The target is a DUF3237 domain-containing protein from Halobacillus. Its binding site spans several strands and neighbouring loops, mixing hydrophobic and charged side chains.

Target sequence: MSRTISRGNNLIFHTDPGGQTIRAGKWVDVTKSYPDGINVSPFYTIRVFGGNRVVSEGPVTFKLIMKIDQVSFLMLDTITVSPGEQFTKTYDVPGTGLAIKAEADVGGGIDAVDVAVFGYKF

Starting design, a three-helix minibinder of 69 residues: SEQIEKEFEEQHAKNLEIVKGFSPAELRETLREVRRAIRHLERRGRTEQAKKNLRIQFKGYLAILRRKQ

The predicted pose of the binder on its target:
């Protein structure tokens, strides 16, 4: 038996072409333009890409937070990435908003990261 | 990890203080949303840790609702 499956692979968020800069020992809210997180409620699954640019001076830790409502949440993941490396991971969507934070290790000067998020309906 | 669990506990404690100011109707809606999320994870057969964290939040909000009734 076959069924028609709509392709739900959509780019729903990306950092600017210059990336997000982070000073050593500091953190940034990569998704700060979305105070309630990126709206992920239409999707069953999301894929998150996070890259630490080769020019970065140290590791960056990404924190992924799934918001359910104004007080309920999940800590989805924490991923540390060395300069020139990246991650791509897929997550269930039991909530409505995705917040992404990035923190630069104290050992570097300025780091630059890239983030992209994709949604899947099936 | 221990760091993820500590961050969860700290944020949950802050949120419990916010929830103490909720009306019973707001608490019931919040409990419905948490249960919906738990059911979603159960249908997907995914991550026992995520379900555990949601159950902790559910129990905390339910205890507050019961004190208001």

On the target, a loop from Ile68 to Ser72 leads into a strand carrying Phe73, Leu74 and Met75, with Lys63 nearby. Asp92, Val93 and Pro94 form another part of the site. All structures and outcomes here are computed predictions, and none is a measurement.

The first step makes E33H in binder helix 2 and T47N in the following loop. Glu33 only grazes target Ile68 and Asp69, and Thr47 has no stable contact. If we introduce both, the prediction is tighter binding, and this variant becomes the current lead. His33 lies against target Asp69 and hydrogen-bonds to it, while Asn47 brushes target Met75 and Leu76. Replacing an acid beside Asp69 with a hydrogen-bond donor plausibly helps, though either substitution could be responsible.

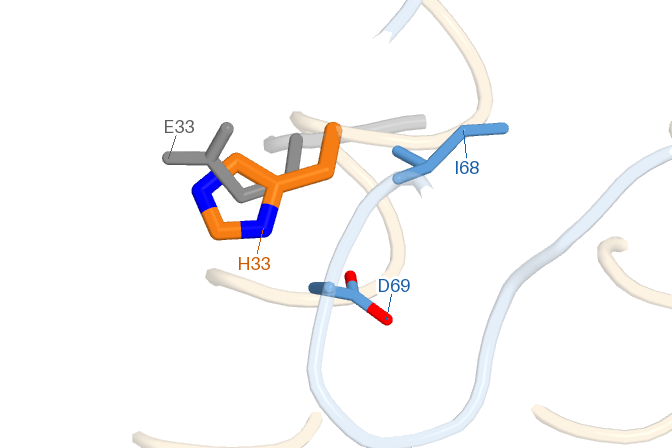
E33H beside target Ile68 and Asp69, with the old side chain gray, the new one orange and target residues blue. Throughout, dashed lines are the polar contacts of just the one model drawn; the description keeps to bonds found in a majority of the models.

Next, H33F and N47T replace the partner of target Asp69 and the asparagine near target Met75 and Leu76. Put simply, the pair is predicted to make the binder stick less tightly, so the current lead stays. Phe33 still rests on Asp69 but cannot hydrogen-bond to it, and Thr47 makes no lasting contact. Binder Phe8 gains target Met75, apparently too little to compensate.

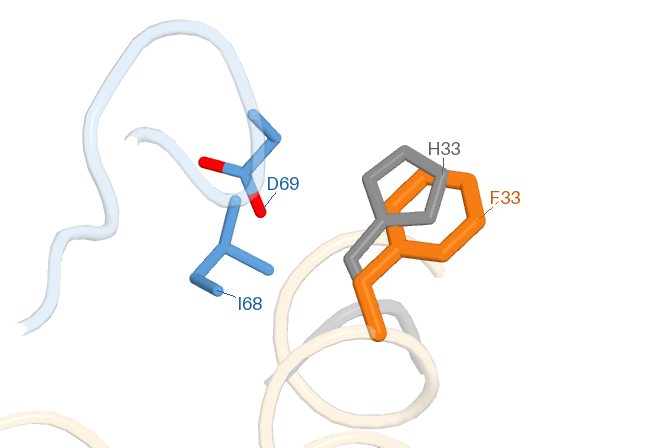
H33F beside target Ile68 and Asp69.

H40E changes a helix 2 residue lying on target Val93 and Pro94, and Y61L changes a helix 3 residue that contacts target Val71 and hydrogen-bonds to its backbone. The computed call is greatly weakened binding, and neither is kept. Glu40 finds no steady partner, Leu61 scarcely reaches Val71, and binder His33 loses its packing against target Asp69. Both the missing tyrosine hydroxyl and a new acid near target Asp92 may contribute.

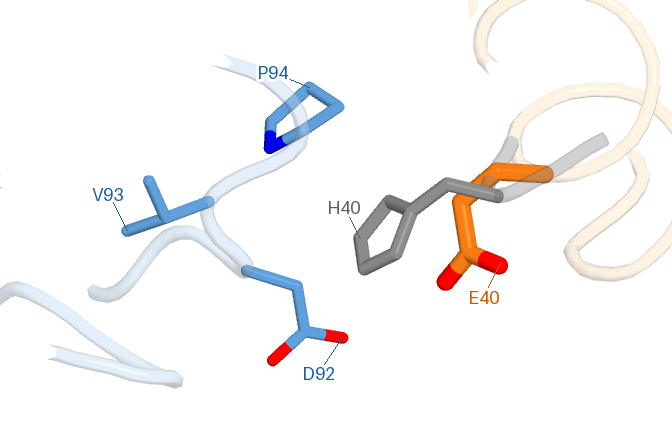
H40E with target Asp92, Val93 and Pro94.

A50Q lengthens a helix 3 side chain that sits against target Leu74. Should the binder carry it, its predicted affinity rises sharply, making this the current lead. Gln50 still contacts Leu74. Elsewhere, binder Glu7 gains target Met75, binder Ala37 gains target Pro94, and binder His40 hydrogen-bonds to the target backbone at Val93. The longer side chain may seat the whole binder better.

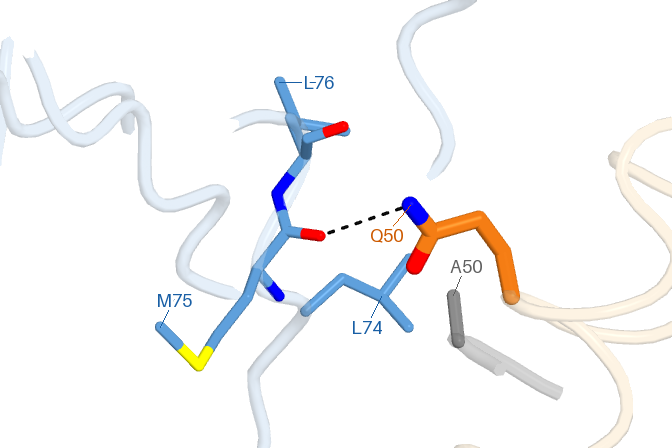
A50Q with target Leu74, Met75 and Leu76.

V19I and F22M alter helix 1 and the loop after it, where both residues touch target Val71 and Phe22 also touches target Gln70. Set against the current lead, this variant is modelled as a roughly equivalent binder and is not adopted. Both new residues keep Val71, while the Gln70 contact goes, suggesting that this edge accepts various hydrophobic side chains.

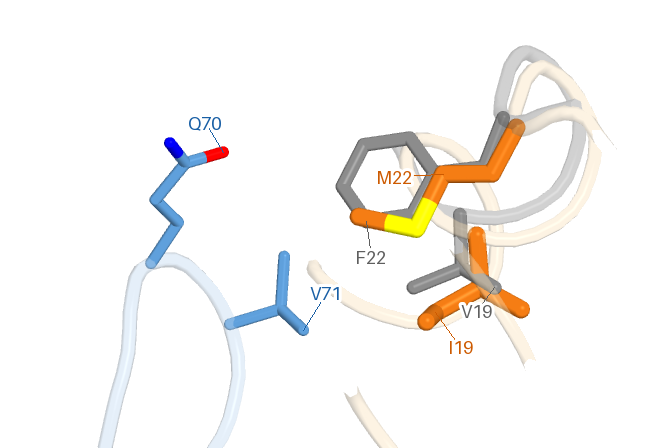
V19I and F22M with target Gln70 and Val71.

V19A shortens the same binder valine on target Val71. For this variant, predicted binding persists about unchanged, and the current lead stands. Ala19 hardly reaches Val71, so close packing from this position seems dispensable.

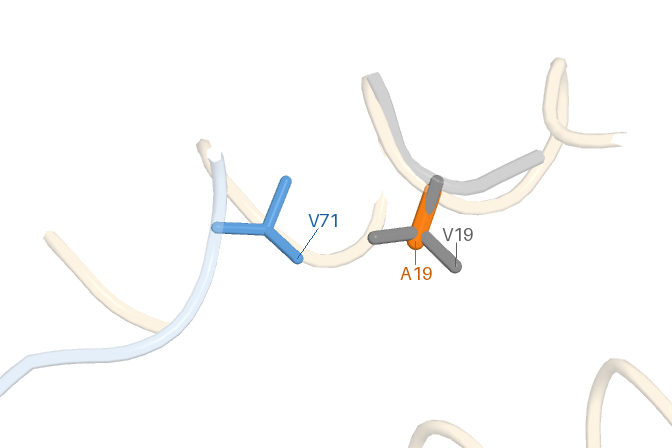
V19A beside target Val71.

E7H replaces a helix 1 glutamate that forms a salt bridge with target Lys63 and leans on target Met75. If we introduce it, we expect much looser binding, and it is set aside. His7 contacts target Ile65 and Met75, but the salt bridge disappears and binder Ala37 leaves target Pro94. The added packing appears a poor exchange for the charge pair.

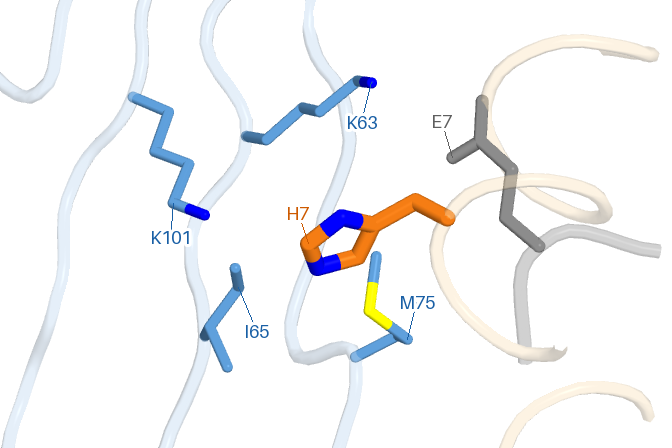
E7H among target Lys63, Ile65, Met75 and Lys101.

N15W comes with A37M. Asn15, in helix 1, touches target Val71 and hydrogen-bonds to its backbone, while Ala37, in helix 2, fits against target Ile68 and Pro94. In short, the pair is predicted to make the binder hold far less tightly, and it is dropped. The variant cannot be placed reliably on the target, so its contacts are unknown. Extra bulk at two close-fitting positions is one possible cause.

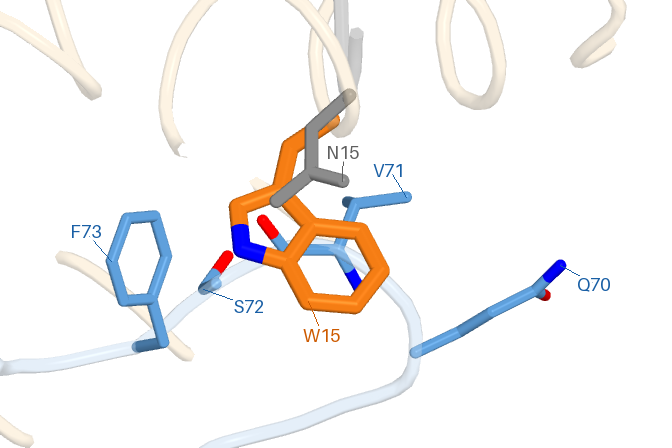
N15W, overlaid on the earlier design's pose, with target Gln70, Val71, Ser72 and Phe73.

N15V and N47R replace two binder asparagines, which in the current lead hydrogen-bond to the target's Val71 backbone and Asp92, respectively. Computed binding is greatly weakened, so both asparagines stay. Arg47 forms a salt bridge with Asp92, and Val15 touches target Val71 and Phe73 without a hydrogen bond. Binder Ile18, Phe22 and Tyr61 all lose packing on the target loop, hinting that Asn15 helps position it, although the substitutions are not tested separately.

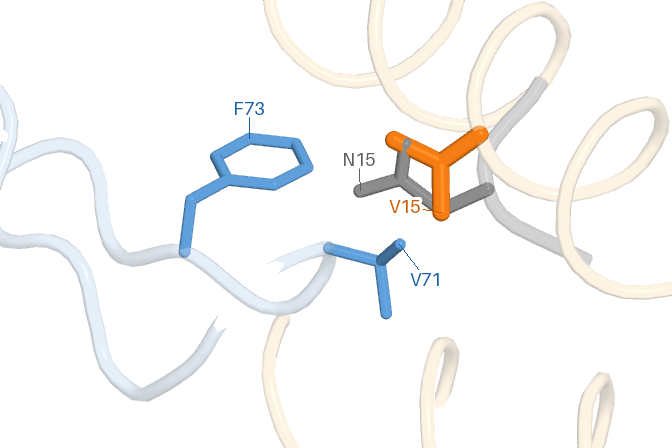
N15V with target Val71 and Phe73.

Q50I and Q57I both fall in helix 3, where Gln50 contacts target Leu74, and Gln57 lies on target Phe73 and hydrogen-bonds to its backbone. Should the binder carry both, its affinity is expected to fall steeply, and the current lead is retained. Ile50 shifts to target Leu76, and Ile57 merely skims target Ser72. Despite some new contacts elsewhere, binder Phe8 and Gln11 lose Phe73, and binder His33 loses its hydrogen bond. The binder may settle differently with these branched side chains and without the backbone bond.

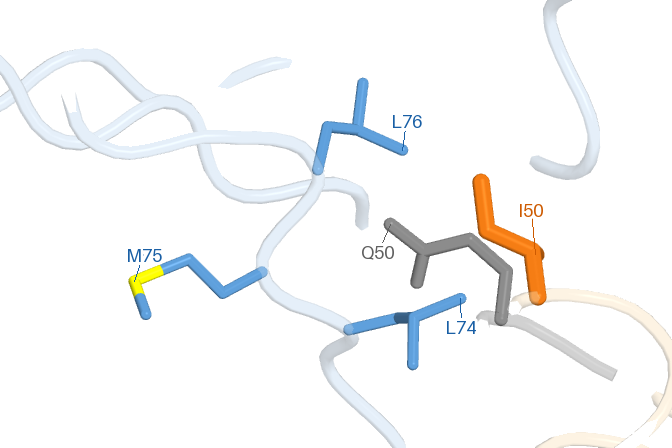
Q50I with target Leu74, Met75 and Leu76.

Q11L and L54Y change a helix 1 residue on target Phe73 and a helix 3 residue on target Leu74. Set against the current lead, the variant is a far weaker binder in the prediction and goes no further. No dependable arrangement of the complex emerges. Tyrosine may be too large for its space, but there are no contacts to confirm this.

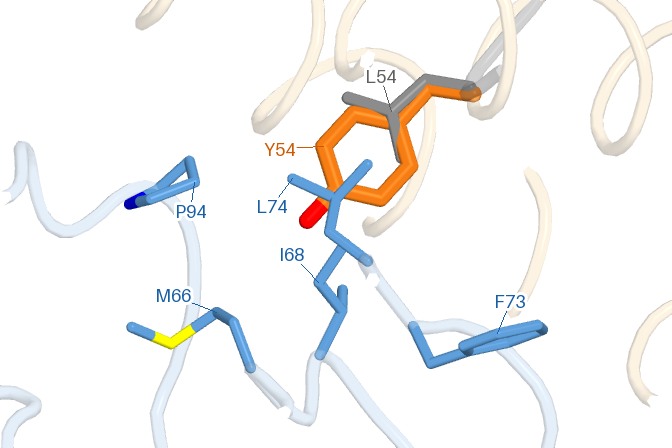
L54Y, overlaid on the earlier design's pose, with target Met66, Ile68, Phe73, Leu74 and Pro94.

F8D and Y61T replace two binder aromatics: Phe8 on target Phe73, and Tyr61 with its packing and backbone hydrogen bond at target Val71. For this variant, modelled binding deteriorates severely, and both rings are retained. The binder's placement is again uncertain. Small polar residues would presumably leave these hydrophobic target residues poorly covered.

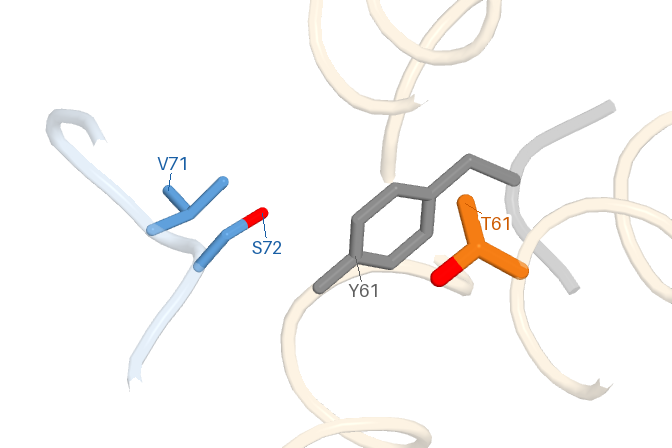
Y61T with target Val71 and Ser72.

E7D shortens the acid that meets target Lys63 and Met75, while H40F replaces the histidine that touches target Pro94 and hydrogen-bonds to the Val93 backbone. If we introduce the two, predicted binding tightens, and the variant becomes the current lead. Asp7 keeps the salt bridge and the packing. Phe40 gives up the hydrogen bond but spreads across target Tyr44, Asp92, Val93 and Pro94. Binder His12 also gains target Phe73, and binder Arg44 bonds to the target backbone at Phe122. Broader aromatic packing is a plausible reason, though E7D may share the credit.

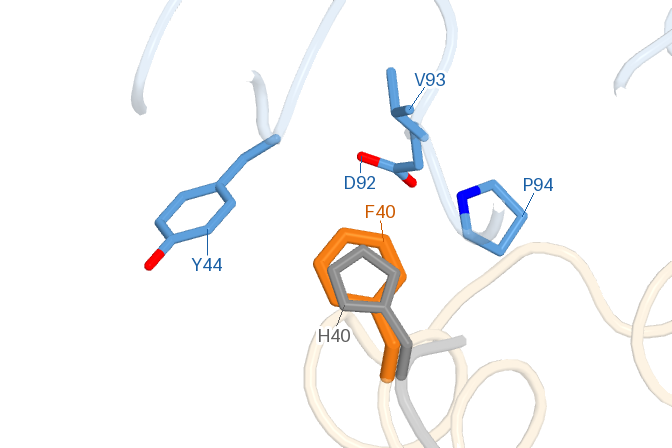
H40F with target Tyr44, Asp92, Val93 and Pro94.

D7T replaces the partner of target Lys63 and Met75, and L41F enlarges a helix 2 residue on target Pro94. Put simply, the binder is expected to stick less tightly, so neither is carried forward. Phe41 adds target Leu74, but Thr7 only brushes Met75, and binder Ile4 and His12 lose packing. As with E7H, the missing salt bridge is a likely cost.

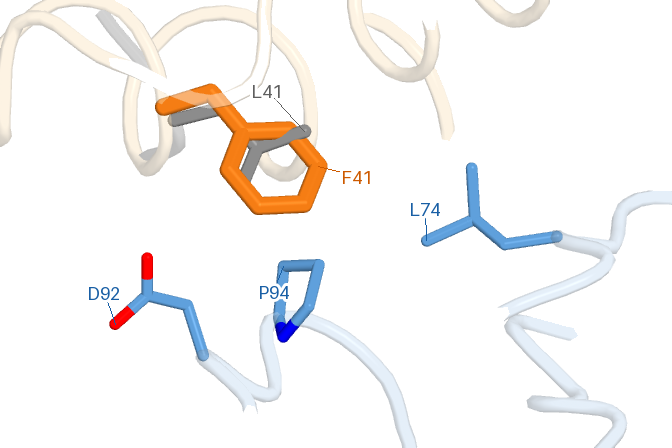
L41F with target Leu74, Asp92 and Pro94.

T30H accompanies Q50K. Thr30, in helix 2, lightly touches target Asp69, Val71 and Ser72, while Gln50 rests on target Leu74. The computed call is much weaker binding, leaving the current lead in place. With no trustworthy model of this complex, the cause stays open: a charge beside Leu74 or crowding by His30 could each interfere.

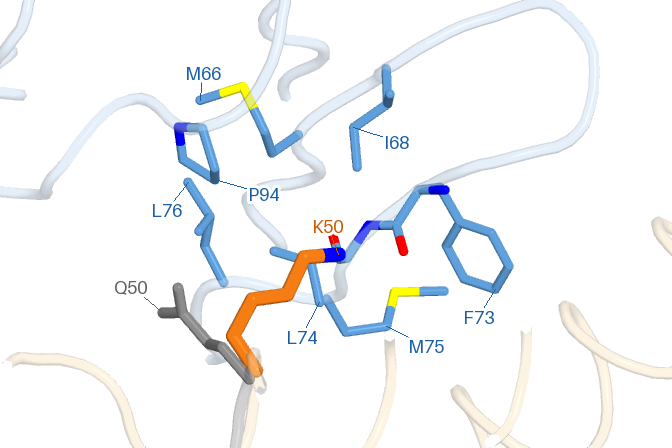
Q50K, overlaid on the earlier design's pose, with target residues including Leu74, Met75 and Leu76.

Q50L alone changes that same neighbour of target Leu74. Should the binder carry it, its predicted affinity holds about steady, and Gln50 stays. Leu50 keeps the Leu74 contact, while binder Ile4 gains target Thr78 and binder Tyr61 hydrogen-bonds to target Ser72. The advantage of glutamine over alanine therefore seems to lie more in size and shape than in its amide.

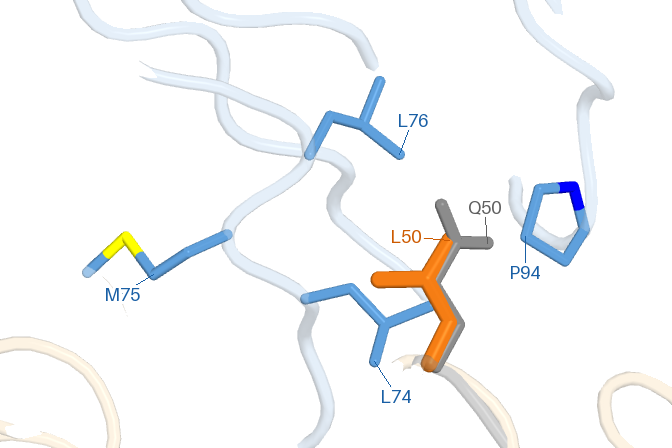
Q50L with target Leu74, Met75, Leu76 and Pro94.

L41M and R46I replace the leucine on target Pro94 and a binder loop arginine salt-bridged to target Asp92. Set against the current lead, this variant is predicted to be a weaker binder and is not kept. Met41 only grazes target Leu74 and Pro94, and Ile46 has no stable partner. Binder Arg44 and Asn47 lose their hydrogen bonds to target Phe122 and Asp92, suggesting that both packing and the polar network suffer.

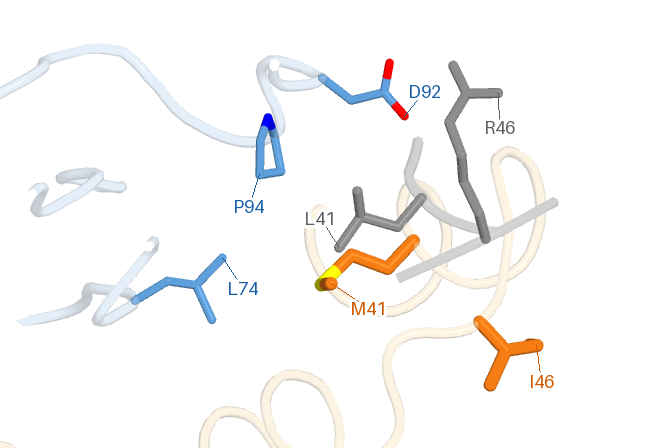
L41M and R46I with target Leu74, Asp92 and Pro94.

The best design overall carries E7D, E33H, H40F, T47N and A50Q. It is predicted to bind far better than the start, with a confidently modelled interface.

Final sequence: SEQIEKDFEEQHAKNLEIVKGFSPAELRETLRHVRRAIRFLERRGRNEQQKKNLRIQFKGYLAILRRKQ

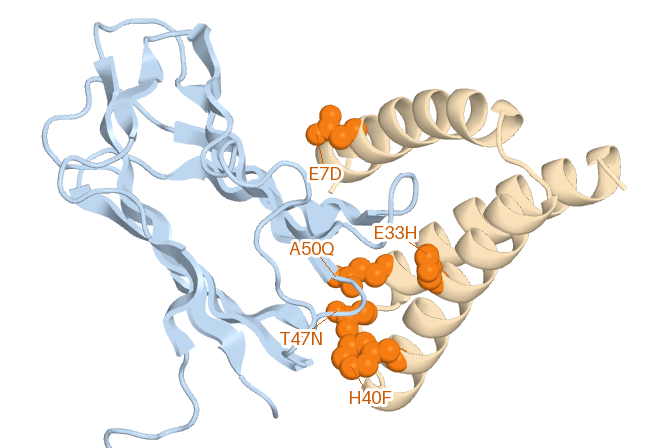
The final complex, with the target pale blue, the binder pale orange and side chains that differ from the start as orange spheres.

The predictions favor an acid at binder position 7 facing target Lys63, and glutamine or leucine at 50 against target Leu74. Paired substitutions, which are harder to interpret, also favor histidine at 33 beside target Asp69, phenylalanine at 40 and leucine at 41 over target Pro94, and Arg46 and Asn47 around target Asp92. They support keeping binder Asn15, Gln57 and Tyr61, which hydrogen-bond to the target backbone, along with the packing of Phe8, Gln11 and Leu54 on the target's Phe73 and Leu74. Binder positions 19 and 22 tolerate the hydrophobic alternatives tried. The changes to avoid are removing salt bridges or those backbone bonds, placing a charge at 8, 40 or 50, and adding bulk at 15, 30, 37 or 54.